The target was an HTH hxlR-type domain-containing protein from Candidatus Marsarchaeota group 2.

Target sequence: MQSTSKVCPIVATIHRIGSEWKLIIIRYLMDRPLRFNQLLRLSGADSKTLSRVLRQLEDEGLVRREVISTRPFAVEYSLTEQAQELRPVIEEMRRWGEKWIDLEAEARELAGVIDDA

Starting nanobody, numbered sequentially along the chain: QVQLVESGGGVVQTGDSLMLSCTVSGHTFNIKSAGWFRQTPRKQREFVAAILFAYDVSIYGNSVKGRFTVSRDNAKNMVYLRMNSLKPEDTAVYFCAVSDRSDAPVDRPDSYDYWGQGTQVTVSS

In silico complex, binder last:
């Protein structure tokens, strides 16, 4: 039996899905398949960013791109079975964030809102 | 080119609930945030609520926190404001607005590029 190279599975998962935009897109696709323009409106990403993230997710086997019509041409994006298995992970991240993060303060910082003292 | 139309305003009594709708049409692909503002008799637009799309973040003005909820329906290009426990002080013209800028503060009117014409909400005692 030969030894094999190893990496921490948590670190490997972070490398695969650990970007803000990847997690945002995965979260929306967990509810249902979506078209590119629906993802644009939902996420608020610009089209260049969304295209790059979707291609990365597709290359990693997490998102499937399907042509659902050719007249008119229409494409949907969906999570693969592998990616759907991330649902409990995403849910646990949500629970941890609700418990430990001051979500109102985080929301205000992300939204650029400055409190009056 | 983005057009906004508010609806759902009216006359209600103290303690009632009301839901305002904002229909967003046109080139909506680059919209990053949506906000609700109101204009009182003093004529200054007061921040009510906003939603920042990328992070699914909702922000509320202090006077409405706990009573109002902002939300959206992306399938219909709609933004909503549910107003519960209405008070006479909530009487105003309510405006929806959207921004295509990612770094602009959501609670400032000058952060928003496109505005609706407003809908009147009147809360009687």
């Amino acid at each position: 039996m030969q030894s094999t190279s190893k990496v921490c599975p948590i670190v490997a998962t972070i490398h695969r899905i650990g970007s803000e935009w990847k997690l945002i897109i995965i979260r929306y696709l967990m509810d249902r398949p979506l078209r590119f323009n629906q993802l644009l409106r939902l996420s608020g990403a610009d089209s260049k960013t969304l295209s790059r993230v979707l291609r990365q997710l597709e290359d990693e086997g997490l998102v499937r791109r399907e042509v659902i019509s050719t007249r008119p041409f229409a494409v949907e994006y969906s999570l693969t079975e592998q990616a759907q298995e991330l649902r409990p992970v995403i849910e646990e991240m949500r629970r941890w964030g609700e418990k430990w993060i001051d979500l109102e303060a985080e929301a205000r910082e992300l939204a650029g809102v400055i409190d009056d003292a | 080119q983005v057009q906004l139309v508010e609806s759902g305003g009216g006359v209600v009594q103290t303690g009632d609930s009301l839901m305002l709708s904002c229909t967003v049409s046109g080139h909506t692909f680059n919209i990053k945030s949506a906000g609700w503002f109101r204009q009182t008799p003093r004529k200054q637009r007061e921040f009510v609520a906003a939603i920042l799309f990328a992070y699914d973040v909702s922000i509320y003005g202090n006077s409405v926190k706990g009573r109002f909820t902002v939300s959206r329906d992306n399938a219909k290009n709609m933004v909503y404001l549910r107003m519960n426990s209405l008070k006479p002080e909530d009487t105003a013209v309510y405006f929806c607005a959207v921004s295509d800028r990612s770094d602009a503060p959501v609670d400032r009117p000058d952060s928003y590029d496109y505005w609706g014409q407003g809908t009147q909400v009147t809360v009687s005692s």

All structures, and every gain, loss or lack of change in binding, were computed rather than measured.

The first step, I59W/D107M, was predicted to weaken binding. It enlarged a CDR2 side chain and removed a negative charge from CDR3. Neither this variant nor the starting design could be placed reliably on the target, so contacts offered no explanation. The starting design remained the reference, the best design so far, on which each step was built.

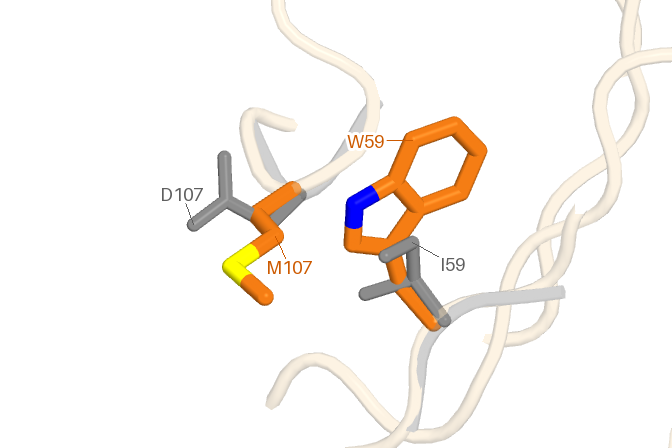
I59W/D107M, with the old binder laid onto the new pose, old side chains in gray and new ones in orange; target residues, blue in the close-ups, are too distant to appear here. Here and below, any dashes link polar atoms that lie close in one sampled model; only those that persist from model to model count as bonds in the text.

With V106D, which put a carboxylate in place of a small hydrophobic group in CDR3, computed binding went down. The binding mode was again uncertain, leaving the cause open.

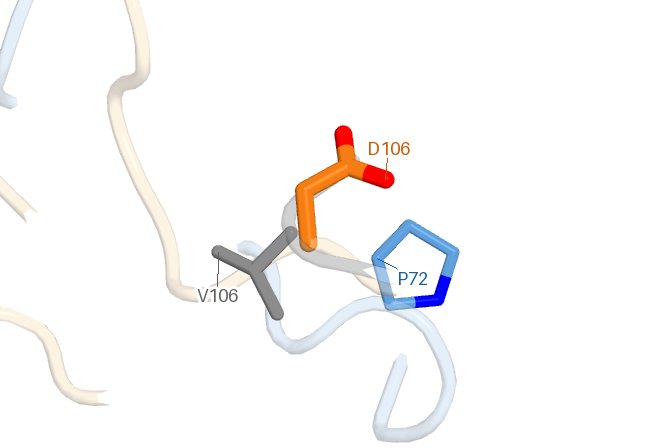
V106D and target Pro72, with the old binder laid onto the new pose.

The CDR3 pair A104V/D107N was predicted to strengthen binding and became the reference. The nanobody now had a defined pose, in which its Asn107 lay against target Val113 and hydrogen-bonded to the backbone of target Ile114, while its Val104 only grazed target Ala111. A neutral amide may have suited this nonpolar stretch better than a carboxylate, but neither mutation was tested alone.

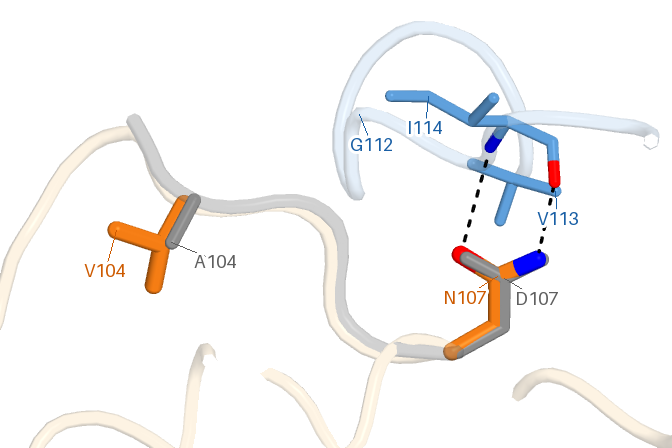
A104V/D107N with target Gly112, Val113 and Ile114.

The predicted effect of N107Q was negative. Glutamine kept the amide but added a methylene, and the pose became unreliable. The shorter reach of asparagine may have mattered for meeting the backbone of target Ile114.

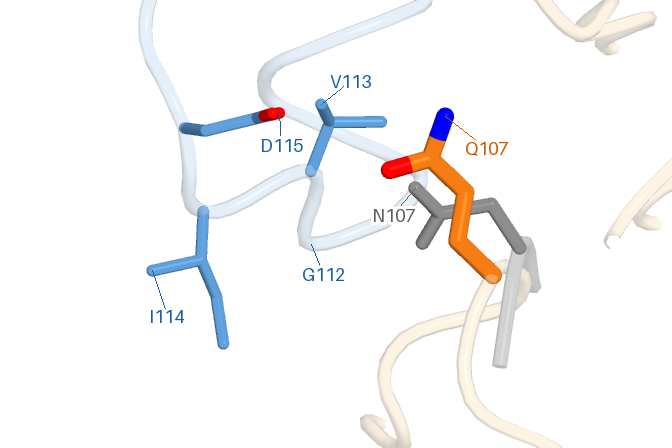
N107Q with target residues Gly112 to Asp115.

The CDR2 variant F53W/V57F was predicted to bind worse. In the reference, binder Phe53 had brushed target Tyr28 and the stretch from Arg41 to Gly44, while binder Val57 rested on Ala107 and Leu110 of a target helix. No dependable pose survived the two enlargements, which suggested limited room at one or both sites.

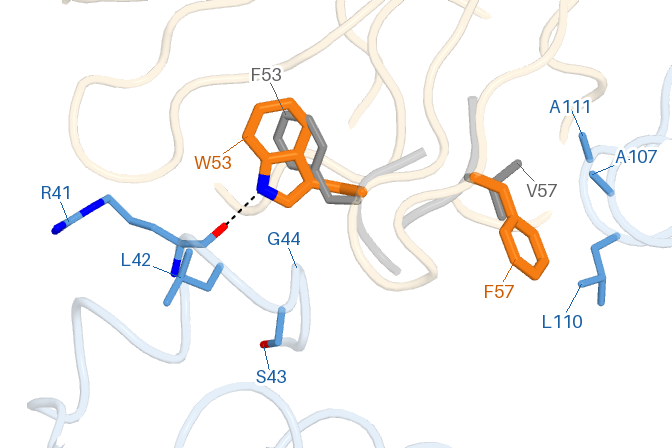
F53W/V57F with target Arg41 to Gly44, Ala107, Leu110 and Ala111.

Y55I, also in CDR2, was predicted to be severely damaging. Binder Tyr55 had hydrogen-bonded to target Glu20 and lain against target Ile24 and Leu110, linking two helical regions. Isoleucine offered neither the ring nor the hydroxyl, which plausibly explained why the complex was no longer well defined.

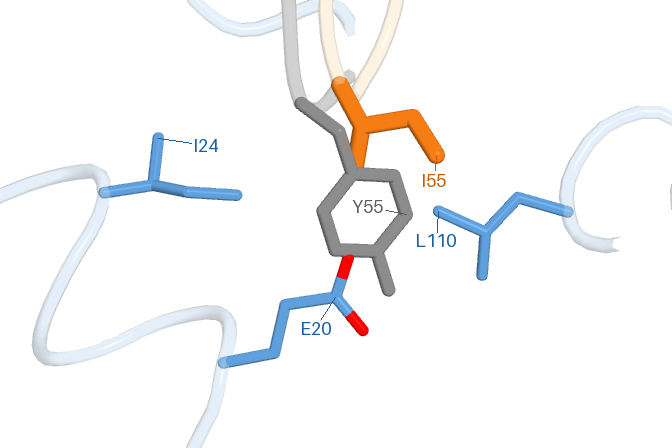
Y55I with target Glu20, Ile24 and Leu110.

Computed binding fell with I59L/V106L. Ile59 in CDR2 had nestled among target Ala107, Arg108, Ala111 and Val113, and Val106 in CDR3 had met target Ala111 through both packing and a backbone-to-backbone hydrogen bond. The leucines preserved hydrophobicity but not a reliable pose, so a beta-branched shape may have mattered at one position at least.

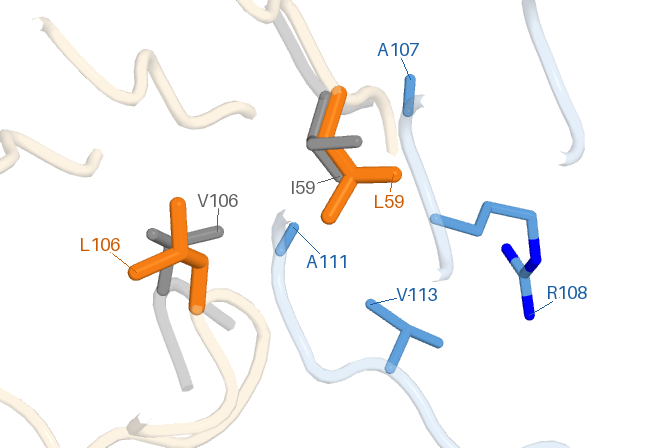
I59L/V106L with target Ala107, Arg108, Ala111 and Val113.

L52F/Y55F was predicted to weaken binding, and the placement became uncertain. The first mutation enlarged a CDR2 residue that had sat against target Ala111, and the second removed the hydroxyl available to target Glu20. Crowding, the missing hydrogen bond or both could have been responsible.

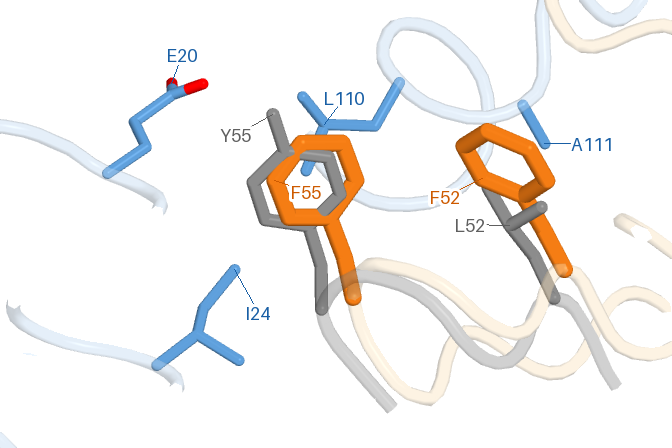
L52F/Y55F with target Glu20, Ile24, Leu110 and Ala111.

For V104N/R108H in CDR3, the predicted effect was negative. Binder Val104 and Arg108 had made only glancing contact with target Ala111 and Ile114, respectively. Such slight contacts did little to explain why the variant lacked a credible pose.

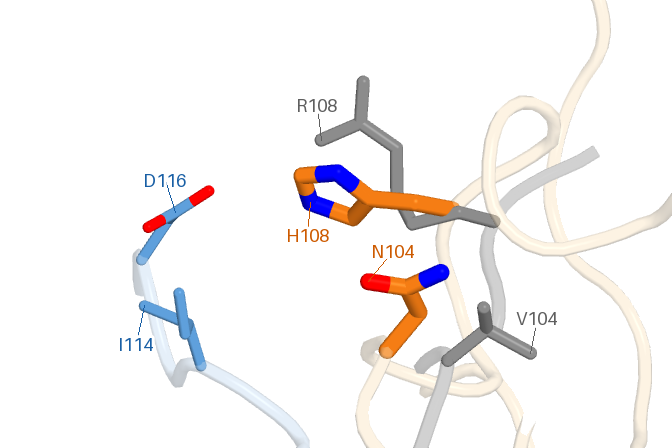
V104N/R108H with target Ile114 and Asp116.

D56T/R108P was predicted to be tolerated, with no clear gain, and was not retained. In CDR2, a salt bridge from Asp56 to target Arg27 gave way to a hydrogen bond from Thr56 to target Tyr28. In CDR3, Pro108 settled more closely on target Ile114 than arginine had. The exchanges may have roughly balanced.

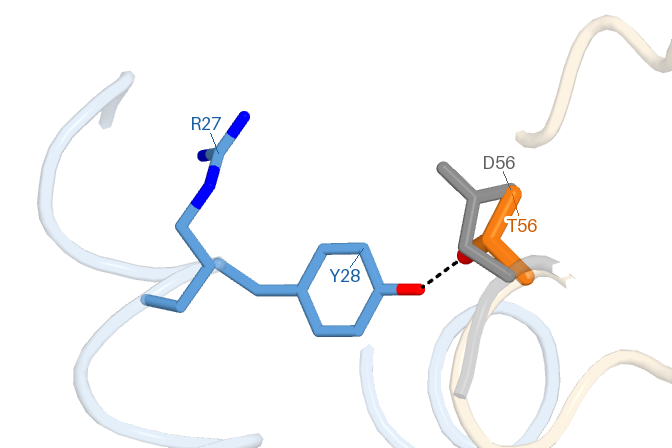
D56T with target Arg27 and Tyr28.

The F53Y/N107L variant was predicted to bind worse and could not be positioned with confidence. It added a hydroxyl to a lightly engaged CDR2 ring and removed the CDR3 amide beside the backbone of target Ile114. The latter loss was a plausible cause, although this step did not isolate it.

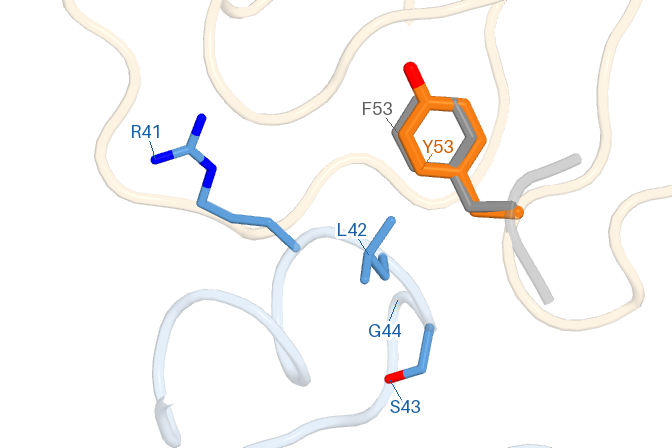
F53Y with target Arg41, Leu42, Ser43 and Gly44.

F29Y in CDR1 left computed binding about the same, and the reference stood. Binder Phe29 had leaned on target Leu40, whereas Tyr29 leaned on Asn37 in the same target helix, apparently trading one contact for another of similar value.

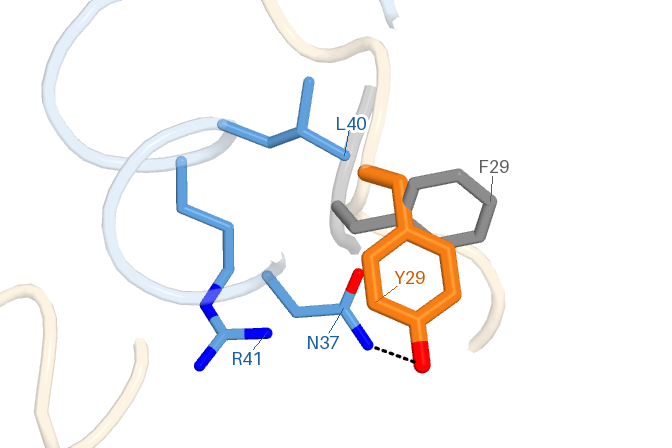
F29Y with target Asn37, Leu40 and Arg41.

The predicted effect of A54I/N107D was neutral, and the pair was not adopted. In CDR2, Ile54 kept alanine's contact with target Trp21 and its backbone hydrogen bond with target Ser43, and also reached target Ile24. Binder Asp107 stayed on target Val113 but lacked the hydrogen bond to target Ile114, with which binder Pro105 also lost contact. Better packing in one loop may have offset losses in the other.

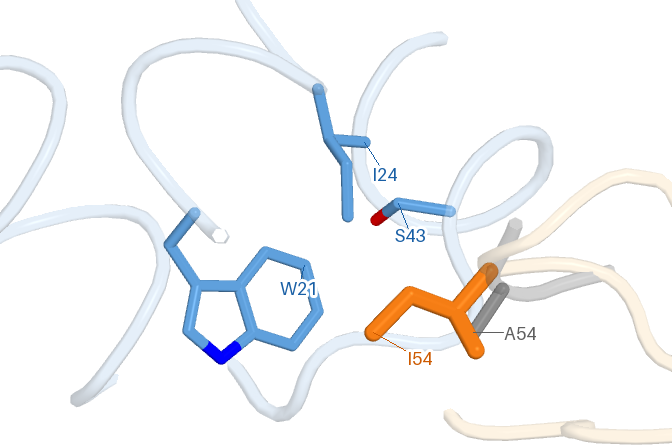
A54I with target Trp21, Ile24 and Ser43.

A54K was predicted to be highly advantageous and was carried into the reference. Binder Lys54 retained the contacts with target Trp21 and Ser43, extended to target Ile24 and formed a salt bridge with target Glu20, although binder Tyr55 lost its own contact with that isoleucine. Lysine seemed to fit both features of this helix, with methylenes to cover the hydrophobic side chains and a charged tip to meet the acid.

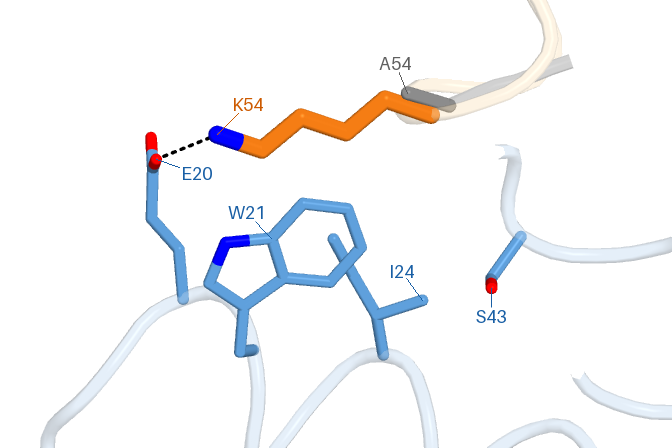
A54K with target Glu20, Trp21, Ile24 and Ser43.

F29Y, repeated on this reference, was predicted to leave binding essentially unchanged and was not kept. Binder Phe29 had by now engaged target Asn37, Leu40 and Arg41, while Tyr29 merely skimmed Leu40. The thinner contacts did not account for the neutral result.

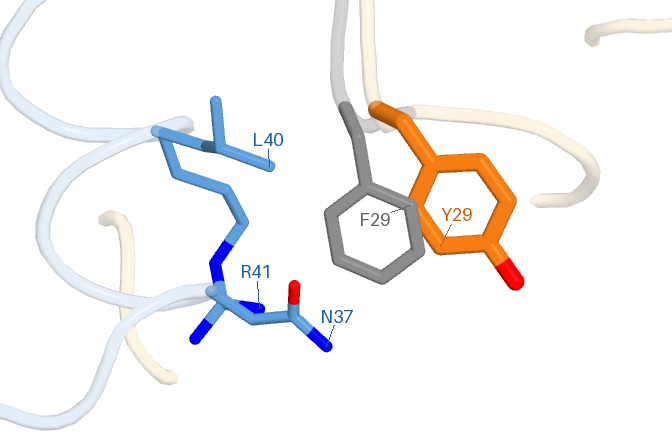
F29Y with target Asn37, Leu40 and Arg41.

With F29L/Y55R, computed binding dropped sharply and no trustworthy pose remained. The binder lost one aromatic ring from the target helix around Leu40 and another from target Glu20 and Leu110. Arginine could in principle have paired with the glutamate, but the result was consistent with a need for tyrosine, allowing that F29L may have contributed.

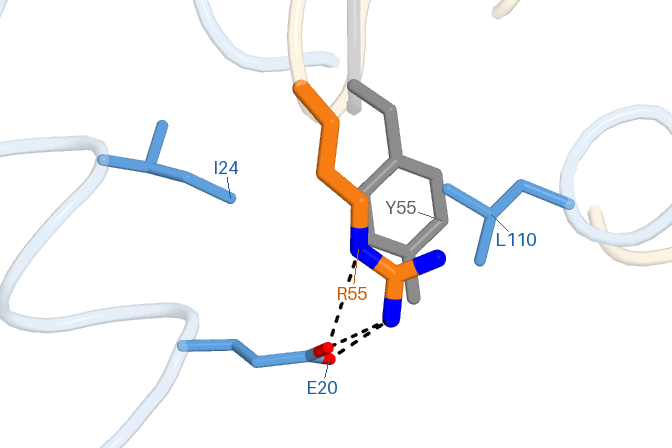
Y55R with target Glu20, Ile24 and Leu110.

The N30G/F53I variant was predicted to bind better and became the reference. In CDR1, Asn30 had lightly touched target Ala45, Asp46 and Ser47, whereas Gly30 made no lasting contact. In CDR2, Ile53 stayed loosely beside target Arg41 to Gly44 but no longer reached Tyr28. Binder Leu52 gained packing against target Leu110, while binder Lys54 lost its backbone hydrogen bond with target Ser43. The smaller residues may have let the loops resettle, but the contacts gave no clear explanation, and neither mutation could be credited alone.

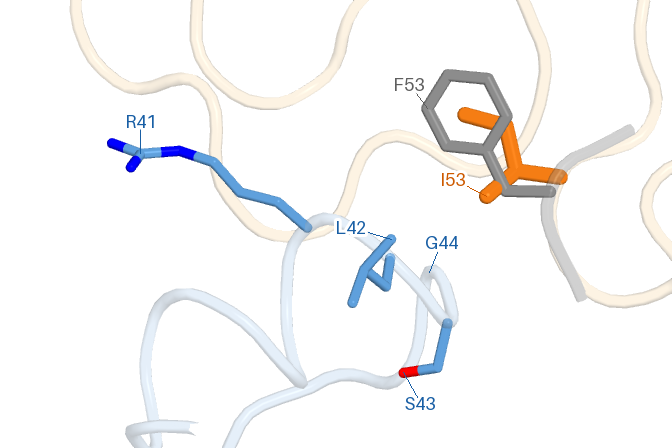
F53I with target Arg41, Leu42, Ser43 and Gly44.

N107I was predicted to weaken binding greatly. Both side chains lay against target Val113, and the reference already lacked the earlier hydrogen bond to target Ile114. The neighboring binder Val106, however, lost its packing against target Ala111. The branched isoleucine may have disturbed CDR3, though this change only partly explained so large a decline.

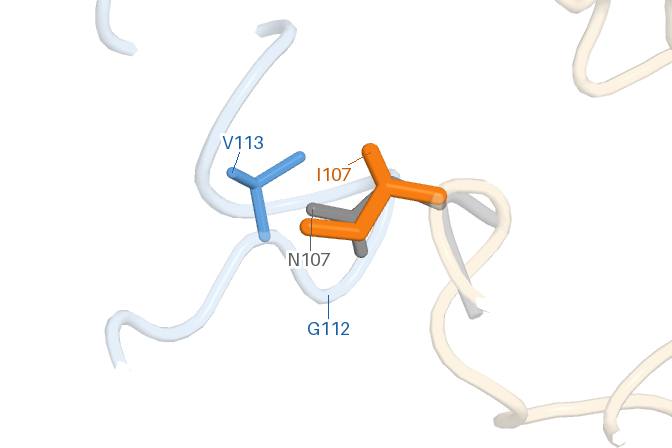
N107I with target Gly112 and Val113.

The best design overall carried N30G/F53I/A54K/A104V/D107N. It was predicted to bind far better than the starting nanobody, and its interface was modelled with moderate confidence.

Final sequence: QVQLVESGGGVVQTGDSLMLSCTVSGHTFGIKSAGWFRQTPRKQREFVAAILIKYDVSIYGNSVKGRFTVSRDNAKNMVYLRMNSLKPEDTAVYFCAVSDRSDVPVNRPDSYDYWGQGTQVTVSS

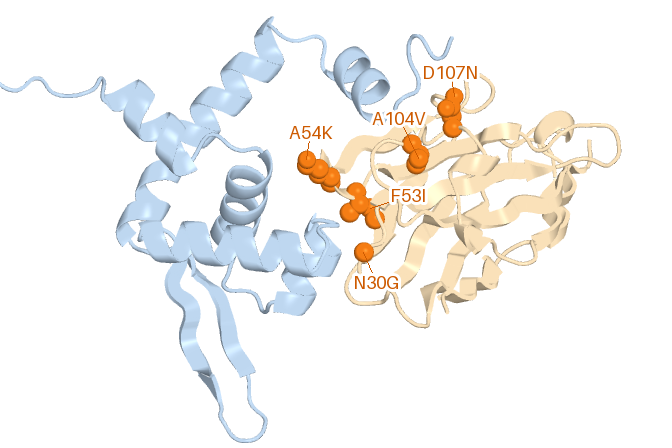
The final complex, with the target in pale blue, the binder in pale orange and side chains that differ from the start as orange spheres.

Taken together, the predictions favored a binder whose CDR2 met target Glu20 with both Lys54 and Tyr55, the lysine also covering target Trp21 and Ile24 and the tyrosine reaching Leu110. They favored keeping the aliphatic binder residues Leu52, Val57, Ile59 and Val106 against the target surface from Ala107 to Val113, with Asn107 alongside. At binder position 29, phenylalanine and tyrosine served about equally, and Gly30 and Ile53 were preferred as a pair. Further contacts were modelled but never tested by mutation: binder Lys32 with the backbone of target Gly44, framework Lys65 with target Glu104, and framework Arg72, Asn74 and Asn77 around target Arg41 and Leu42. The predictions argued against replacing binder Tyr55 and against glutamine or an aliphatic residue at binder position 107. Less certainly, because the mutations came in pairs, they also disfavored larger aromatic side chains at binder positions 52, 53 and 57, and leucine at 59 and 106.